An acidic helix flanked by polar loops poses a chemical problem: a binder must displace water from carboxylates and amides, and repay that cost with well-placed partners. The endoribonuclease YoeB presents such a site, addressed here by an antibody Fv. All structures and binding effects described below are computed; none is measured.

Target sequence: MKQSNWQVKMVRSARGDLKKVRQSYLRDTFSEILATLKTNPFEETQSFEKLTPPAAGKYSRRLNGQHRVVYKVDKAKQIVTILSLSAWPHYK

Starting design: VH: EVQLVQSGRGLVRPGGSLRLSCAASGFTFSKHYMSWVRQGPGMGLEWVSTINPSGTLIYYVDSVKGRFTISRDNSKDTLFLHMTSLRAEDTAVYYCAKRYDVDGDSRYLDSWGQGTLVTVSS VL: DIVMTQSPSTLSASVGDRVTITCRASQSIGIFLAWYQQKPGKAPKLLMYKANILHTGVPSRFSGSGSGTEFTLTISSLQTDDFATYYCQKHSVGRYTFGPGTKVEIK

Modelled complex:
């Protein structure tokens, strides 16, 4: 079976939140989201959503009822960049 | 209505092979993770394998790695488990199950097939 | 890996009894626990998810509680339809882990 291969990067400002997520019960949920991003960042699971405005090219996946993983996608380079691991980009 | 209809029972000798199927209806099969779960005689439930919608992420319990292959045909809404090098300990009822995962904080098996008895006996 | 345990392994009860089953996780799983009911010769049925949310069609005599590492399933007044084996379950990265089960038998 052939896997899609996306590189996943994270902005510096989200790295503190990553530590908190990995030390909490959300660690498994994040690990599944990360596995999804590496193979298909557009898979319609995990409450996948294209964020407004559409031209910004931002997407989210639900980490829990309050938190989301917000990311952008460079299709040409097959790079996913995680922008946030918190709820604030979803509610703003 | 969600339905998962599985292939009939299988009887096979140790070292043999068998392919189980699970035909899905009542939901968009191609958008859902699917799993196999088995239950030995008088035993509890044991998760066997999971496959994502595109078939690009696949997980197995350690005891079946290298012997079992999960696959799916999204054009026919069908899930498969190809079992090889079967052992007596693989004797079980094998269930296919659908994951409900449109809510990222909920991961549970919300619909199950009727089960397929696989007997591995000399 | 997170280990799931259940107690008791077997429980004998009469119709009308209040029944409580415990599930424990070796590490916190928050509220992300499901309960399944299984009768002999039948597929498991999802009973509850997120520790205490009843699946569609489940009678209100079933309730759940807990978070973190300890969870309970309660049947407030046991009915003949409730004699079955109950499994708790958690999920991690495409993998499912079931507890060993609690069999509820007629006394």
């Amino acid at each position: 079976m052939k896997q899609s291969n996306w590189q996943v990067k994270m902005v510096r400002s989200a790295r503190g939140d990553l530590k908190k997520v990995r030390q909490s019960y959300l660690r498994d949920t994040f690990s599944e989201i990360l596995a999804t991003l590496k193979t298909n960042p557009f898979e319609e699971t995990q409450s996948f959503e294209k964020l407004t405005p559409p031209a910004a090219g931002k997407y989210s996946r639900r980490l829990n009822g309050q938190h989301r993983v917000v990311y952008k996608v460079d299709k040409a380079k097959q790079i996913v960049t995680i922008l946030s691991l918190s709820a604030w980009p979803h509610y703003k | 209505e969600v339905q998962l209809v599985q292939s009939g029972r299988g009887l096979v000798r140790p070292g043999g092979s068998l392919r189980l199927s699970c035909a899905a209806s009542g939901f968009t099969f191609s958008k859902h993770y699917m799993s196999w779960v088995r239950q030995g005689p008088g035993m509890g439930l044991e998760w066997v394998s999971t496959i994502n919608p595109s078939g690009t992420l696949i997980y197995y319990v350690d005891s079946v790695k290298g012997r079992f292959t999960i696959s799916r045909d999204n054009s026919k809404d069908t899930l498969f488990l190809h079992m090889t090098s079967l052992r007596a300990e693989d004797t079980a009822v094998y269930y296919c199950a659908k994951r409900y995962d449109v809510d990222g904080d909920s991961r549970y098996l919300d619909s199950w097939g009727q089960g397929t008895l696989v007997t591995v006996s000399s | 890996d997170i280990v799931m345990t259940q107690s008791p392994s077997t429980l004998s009860a009469s119709v009308g009894d209040r029944v409580t089953i415990t599930c424990r996780a070796s590490q916190s799983i928050g509220i992300f626990l499901a309960w399944y009911q299984q009768k002999p010769g039948k597929a498991p049925k999802l009973l509850m998810y997120k520790a205490n949310i009843l699946h569609t069609g489940v009678p209100s005599r079933f309730s759940g509680s807990g978070s973190g590492t300890e969870f309970t399933l309660t049947i407030s007044s046991l009915q003949t339809d409730d004699f079955a084996t109950y499994y708790c379950q958690k999920h991690s990265v495409g993998r499912y882990t079931f507890g060993p089960g609690t069999k509820v038998e007629i006394k």

Numbering runs sequentially along each chain rather than following an antibody scheme. Each round modifies the incumbent, the best design so far, and is compared with it.

In round 1, heavy-chain Y59D is expected to hurt binding greatly, and no reliable pose emerges. The tyrosine only grazes target Ala35, so direct contact explains little. An added carboxylate may be unwelcome near this acidic surface.

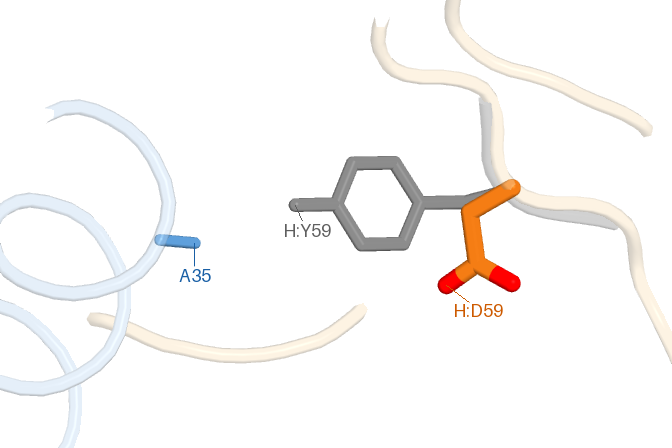
Heavy-chain Y59D is overlaid on the earlier pose near target Ala35, with the old side chain gray, the new one orange and target residues blue. The close-ups each come from a single predicted structure, whose polar contacts are dashed; the text follows the consensus of the predictions, so the two can differ.

Round 2 combines heavy-chain N52S+I58G with light-chain G30N, and predicted binding is much weaker, without a dependable pose. In the incumbent, heavy-chain Asn52 hydrogen-bonds to target Glu43, while the other positions make little or no contact. Serine may be too short to keep that bond, although the three effects cannot be separated.

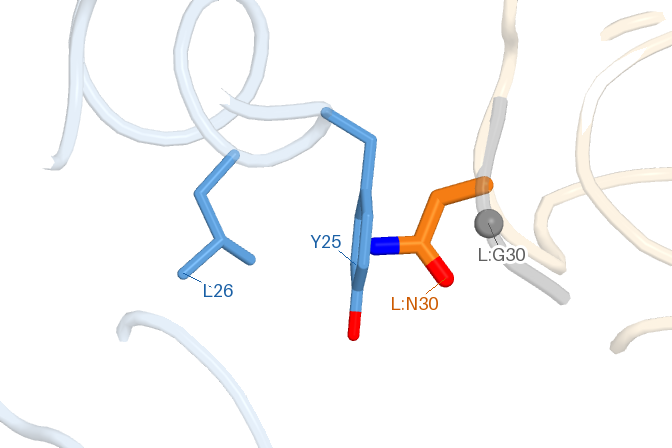
Light-chain G30N is overlaid on the earlier pose near target Tyr25 and Leu26.

Light-chain G30V, in round 3, leaves predicted binding essentially unchanged. Valine rests against target Tyr25, which glycine scarcely reaches, but the added nonpolar contact brings no evident gain. The starting design remains the incumbent.

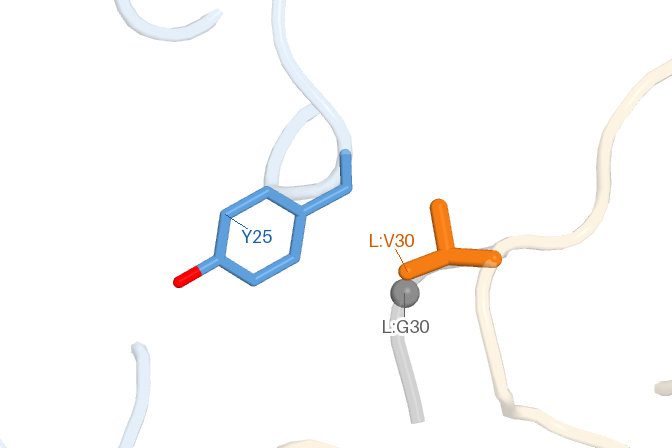
Light-chain G30V is shown beside target Tyr25.

Round 4 places light-chain G30W at the same position and is computed to be neutral. The indole also lies against target Tyr25, suggesting that covering this ring is worth little. The change is not kept.

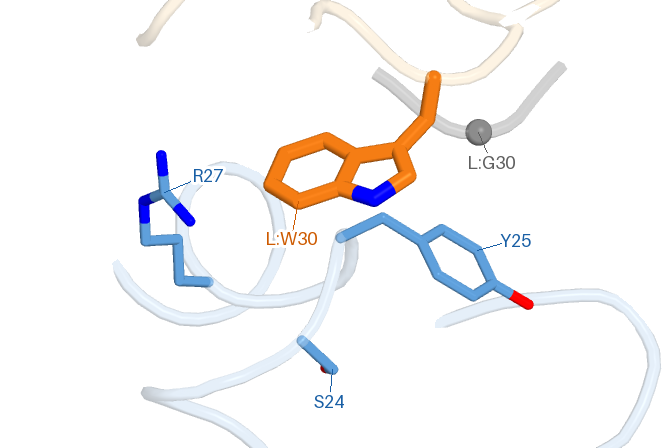
Light-chain G30W is shown with target Ser24, Tyr25 and Arg27.

With heavy-chain T56V+D101E and light-chain I29V, the round 5 design is predicted to bind more tightly and becomes the incumbent. Heavy-chain residue 56 trades a hydroxyl for a methyl group and shifts from target Gln3 to Thr39. Heavy-chain Glu101 only brushes target Thr45 and Gln46, whereas the aspartate packs against Thr45, and light-chain residue 29 stays marginal. Elsewhere, light-chain Lys90 gains a salt bridge to target Asp28. The new packing and charge pairing may both contribute, but no single change can be credited.

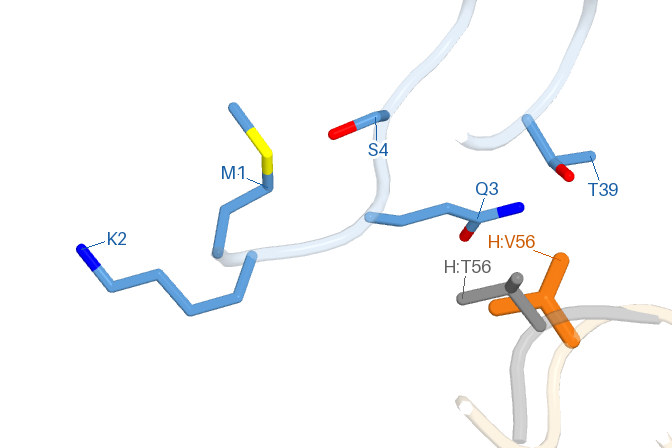
Heavy-chain T56V is shown with target Gln3, Ser4 and Thr39.

Round 6 introduces heavy-chain Y33S+N52T and light-chain Q27L, a set computed to be strongly unfavorable, with no trustworthy pose. In the incumbent, heavy-chain Tyr33 and Asn52 both hydrogen-bond to target Glu43, the tyrosine also covers target Thr45, and light-chain Gln27 hydrogen-bonds to target Arg27. The shorter or nonpolar replacements probably cannot sustain this network.

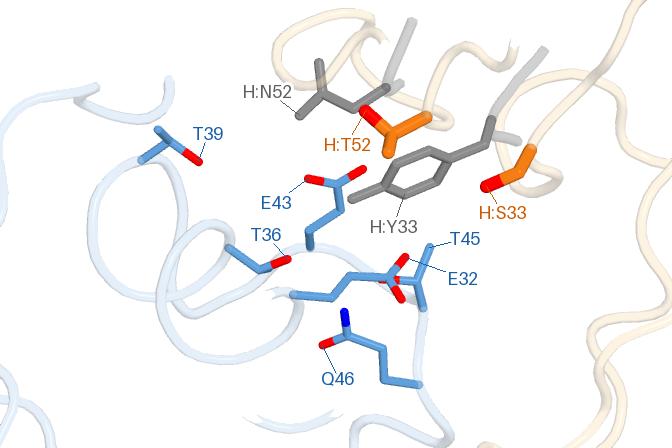
Heavy-chain Y33S+N52T is shown with target residues including Glu43 and Thr45.

After heavy-chain P53G in round 7, predicted binding is weaker. Proline sits against target Glu43, whereas glycine hardly touches Glu43 or Thr45. Heavy-chain Ser54 gains a hydrogen bond to target Glu43, but the heavy-chain Lys31 salt bridge to target Glu44 disappears, as do hydrogen bonds to target Ser47 and Arg27. The proline ring plausibly supplies both packing and loop rigidity.

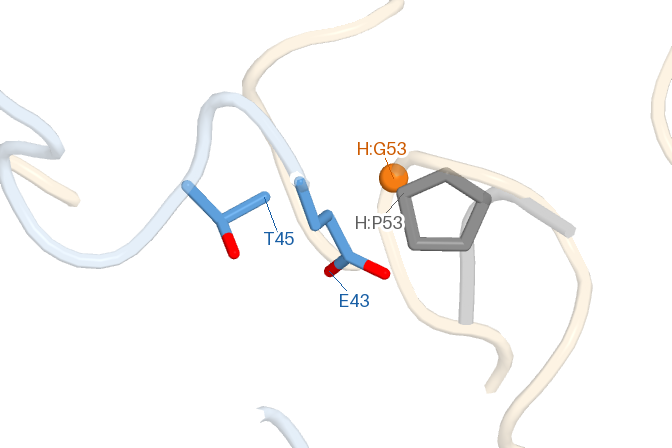
Heavy-chain P53G is shown with target Glu43 and Thr45.

Round 8 pairs heavy-chain V102I with light-chain F32G, which is expected to help, and both changes are carried forward. The light chain gives up the phenyl ring's contacts with target Tyr25, Leu26 and Asn64. Heavy-chain Ile102 forms a backbone hydrogen bond to target Ser47 as heavy-chain Gly104 loses one. Heavy-chain Asp103 now settles against target Arg62 and Asn64 and hydrogen-bonds to the Gly65 backbone. Removing the ring may make room for the third heavy-chain loop, though the pair is not tested apart.

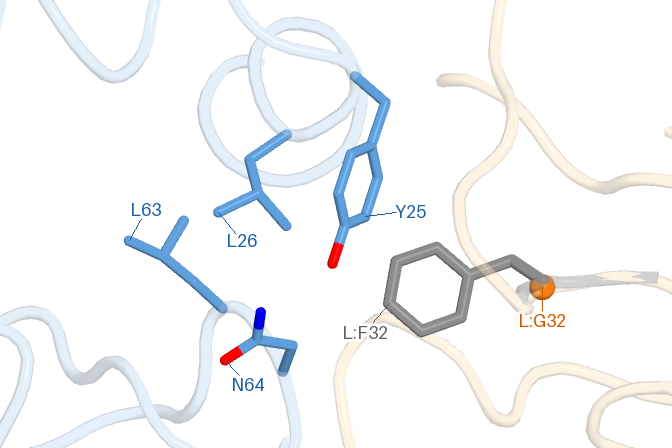
Light-chain F32G is shown with target Tyr25, Leu26, Leu63 and Asn64.

Heavy-chain S106G is computed to be favorable in round 9 and joins the incumbent. Neither residue steadily touches the target, so contacts do not explain the gain. Glycine may permit a backbone conformation that suits the bound loop.

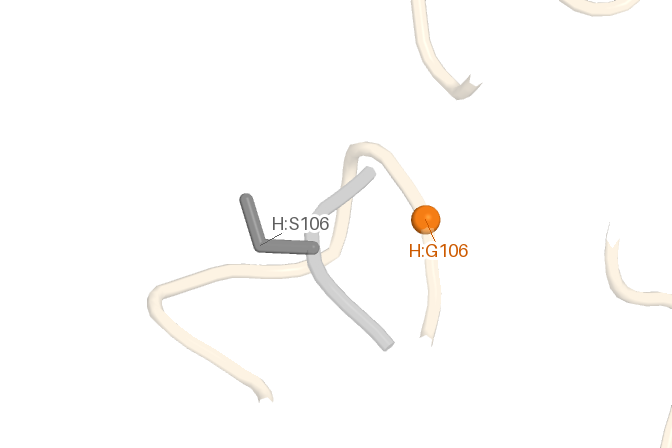
Heavy-chain S106G is shown with no target residue close enough to draw.

The round 10 variant, heavy-chain Y33K+D103H, is predicted to bind far more weakly, and its pose is uncertain. It removes the aromatic ring on target Thr45 and the carboxylate lying against target Arg62, Asn64 and Gly65. Lysine is a poor substitute for a flat ring, and histidine lacks a negative charge to complement arginine; either could be responsible.

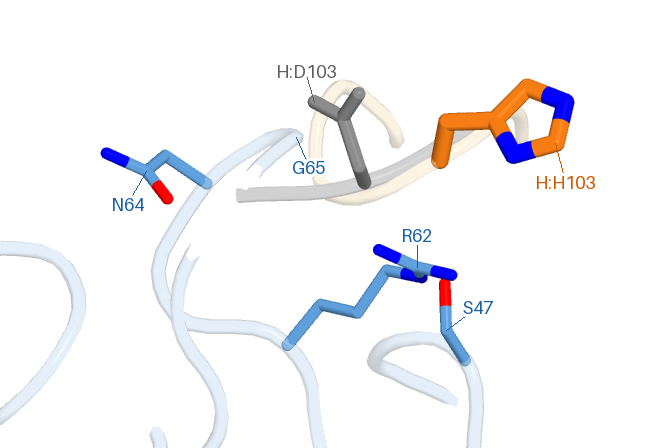
Heavy-chain D103H is overlaid on the earlier pose near target Ser47, Arg62, Asn64 and Gly65.

In round 11, heavy-chain E101D with light-chain G32F+H91Q is expected to hurt substantially. Heavy-chain Glu101 by now hydrogen-bonds to the backbone of target Gln46, which the shorter aspartate barely reaches. Light-chain His91 hydrogen-bonds to target Glu32, whereas glutamine makes no stable contact. The restored phenylalanine meets target Tyr25 and Leu26, apparently without compensating for these polar losses.

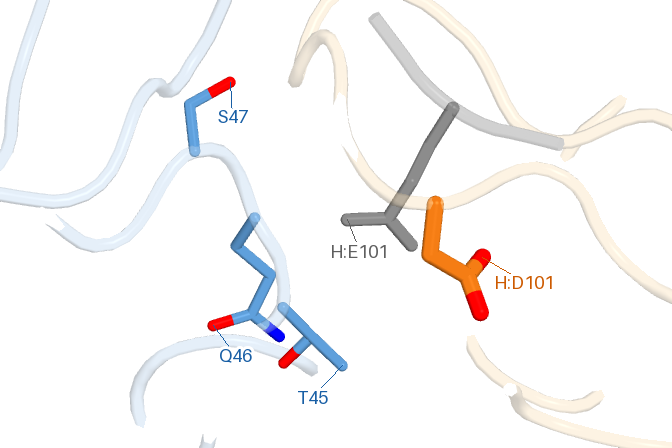
Heavy-chain E101D is shown with target Thr45, Gln46 and Ser47.

Predicted binding holds level in round 12 with heavy-chain Y100L and light-chain V29I, and neither is retained. Heavy-chain residue 100 has no steady contact in either form, and light-chain residue 29 still only skims target Tyr25. Heavy-chain Asp103 loses its packing on target Gly65, so that contact alone seems dispensable.

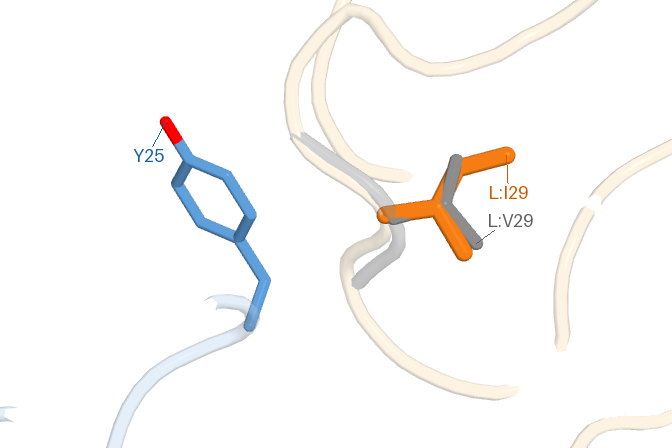
Light-chain V29I is shown near target Tyr25.

Light-chain V29D+V93F, in round 13, is computed to be highly unfavorable and yields no credible pose. Light-chain Val93 lies against target Asp28, where phenylalanine could crowd the helix. Alternatively, a charge replacing light-chain Val29, which has little target contact, could disturb its own loop.

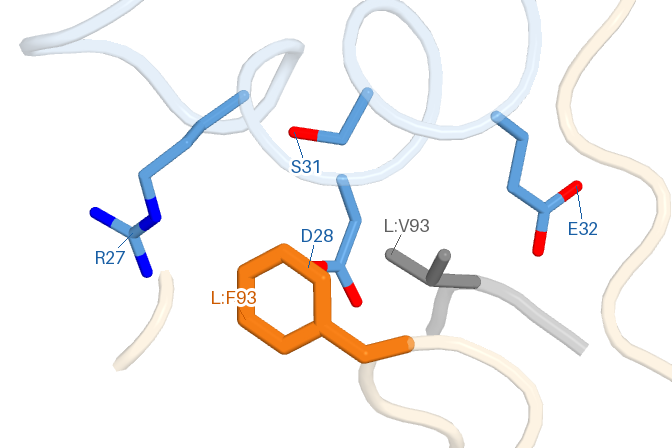
Light-chain V93F is shown with target Arg27, Asp28, Ser31 and Glu32.

Round 14 brings heavy-chain I102M+R107S, and predicted binding is markedly weaker. Methionine reaches target Thr29 and Gln46, where the incumbent's isoleucine has no steady contact. Serine, however, cannot replace the arginine's salt bridge to target Glu32, and the light-chain Gly94 backbone also loses its hydrogen bond to that glutamate. Stripping partners from this carboxylate is the likelier cause.

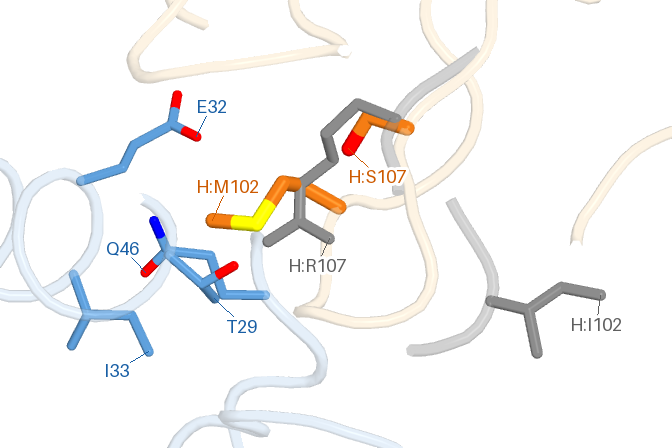
Heavy-chain I102M+R107S is shown with target Thr29, Glu32, Ile33 and Gln46, the old binder overlaid on the new pose.

With light-chain G30Y, the round 15 design is predicted to bind much more weakly. Tyrosine spreads over target Gln23, Ser24, Tyr25 and Arg27, where glycine barely meets Tyr25. New contacts appear elsewhere, including a hydrogen bond from heavy-chain Tyr33 to target Glu32, but light-chain Gln27, Ser92 and Gly94 lose interactions with target Arg27, Asp28 and Glu32, respectively. Size alone is an insufficient explanation, since tryptophan is tolerated in the starting design. In this altered background, the ring may shift the light chain along the helix.

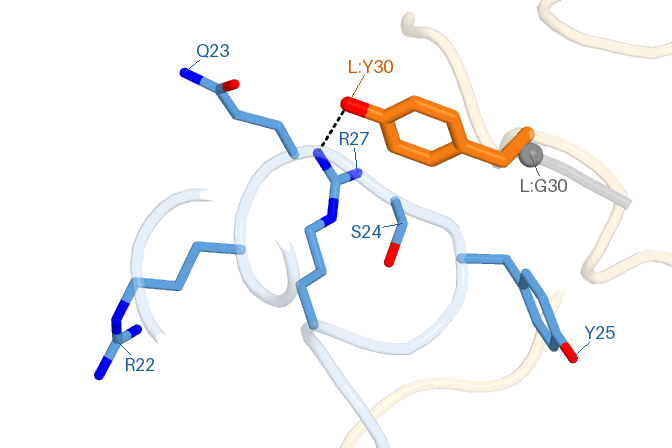
Light-chain G30Y is shown with target Arg22 to Tyr25 and Arg27, the old binder overlaid on the new pose.

Heavy-chain N52D, in round 16, is expected to hurt severely, leaving no well-defined pose. Asparagine can donate a hydrogen bond to target Glu43, whereas the similarly sized aspartate offers no donor and a repelling charge. This isolated change supports a need for the amide, consistent with the earlier serine and threonine combinations.

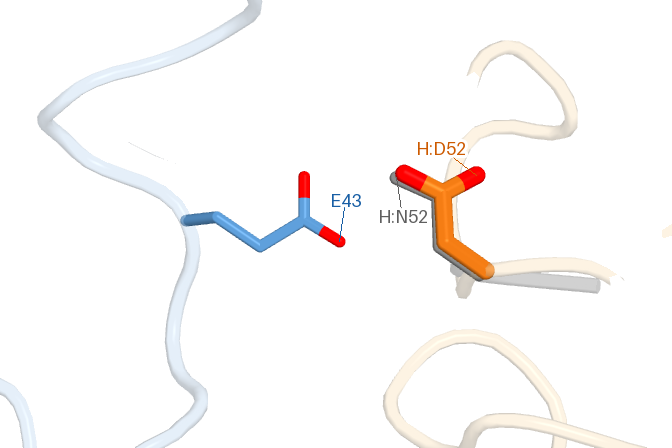
Heavy-chain N52D is shown beside target Glu43.

Round 17 tests heavy-chain V56I, which makes no appreciable difference to predicted binding and is not adopted. Isoleucine keeps the contact with target Thr39 and extends to Gln3, suggesting that valine already supplies the useful packing.

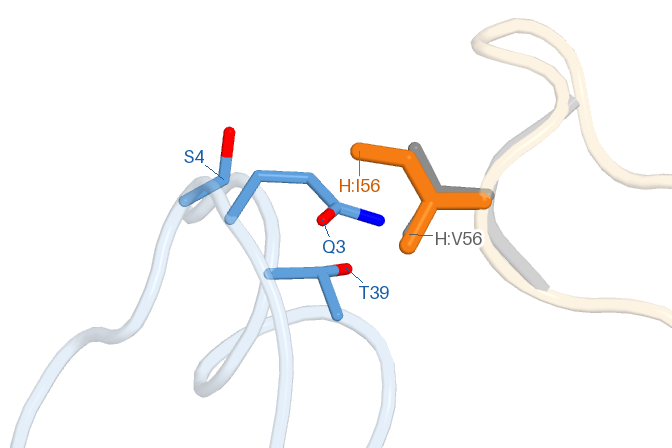
Heavy-chain V56I is shown with target Gln3, Ser4 and Thr39.

In round 18, heavy-chain K31Y+I102A with light-chain S92R is computed to be roughly neutral, so the incumbent stands. Tyrosine replaces the lysine's salt bridge to target Glu44 with packing, while arginine turns the serine's hydrogen bond to target Asp28 into a salt bridge. Heavy-chain residue 102 remains out of steady contact. The lost and gained charge pairs may offset each other.

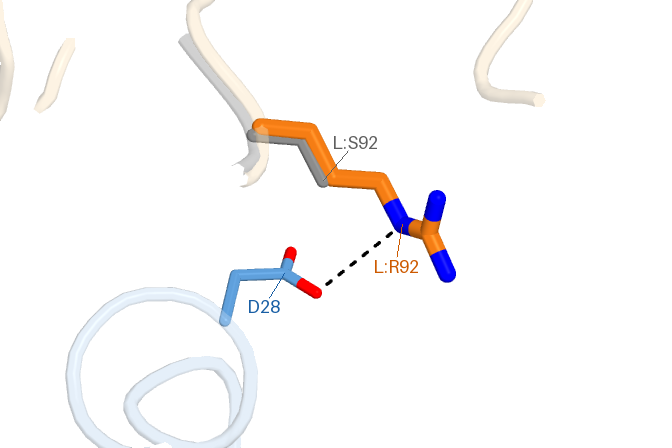
Light-chain S92R is shown with target Asp28.

The best design overall comes from round 9 and carries heavy-chain T56V+D101E+V102I+S106G and light-chain I29V+F32G. Its predicted binding is much stronger than that of the starting design, and its interface is modelled with confidence.

Final design: VH: EVQLVQSGRGLVRPGGSLRLSCAASGFTFSKHYMSWVRQGPGMGLEWVSTINPSGVLIYYVDSVKGRFTISRDNSKDTLFLHMTSLRAEDTAVYYCAKRYEIDGDGRYLDSWGQGTLVTVSS VL: DIVMTQSPSTLSASVGDRVTITCRASQSVGIGLAWYQQKPGKAPKLLMYKANILHTGVPSRFSGSGSGTEFTLTISSLQTDDFATYYCQKHSVGRYTFGPGTKVEIK

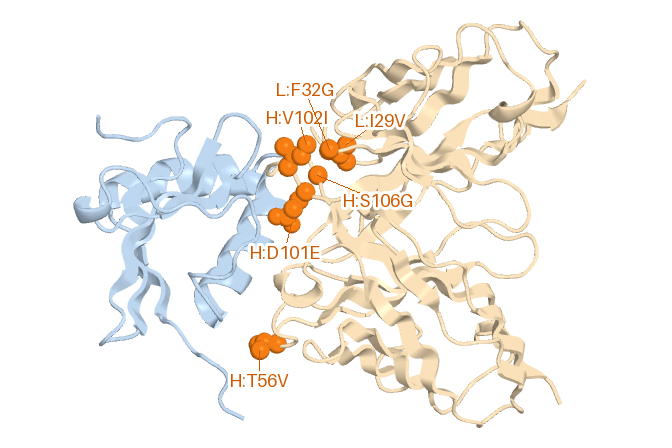
The final complex is shown with the target pale blue, the binder pale orange and side chains that differ from the start as orange spheres.

The predictions favor a binder that surrounds this target's carboxylates with donors and cations. Target Glu32 pairs with heavy-chain Arg99 and Arg107 and hydrogen-bonds to light-chain His91 and the Gly94 backbone. Target Asp28 takes light-chain Lys90 and Ser92, with compact Val93 alongside. The target's Glu43 to Thr45 stretch suits an amide at heavy-chain 52, proline at 53 and an aromatic ring at 33, while the heavy-chain Lys31 bridge to Glu44 appears more negotiable.

Around these anchors, the models favor aliphatic side chains at heavy-chain 56 and 57 near target Thr39, a glutamate at heavy-chain 101 reaching the target Gln46 backbone, and aspartates at heavy-chain 103 and 105 along the target's Arg62 to Gly65 segment. Glycine is preferred at heavy-chain 106 and, on less direct evidence, at light-chain 32. The predictions argue against aspartate at heavy-chain 52 or 59, against removing partners of target Glu32, and against adding bulk near target Tyr25, where extra contact is computed to be neutral at best.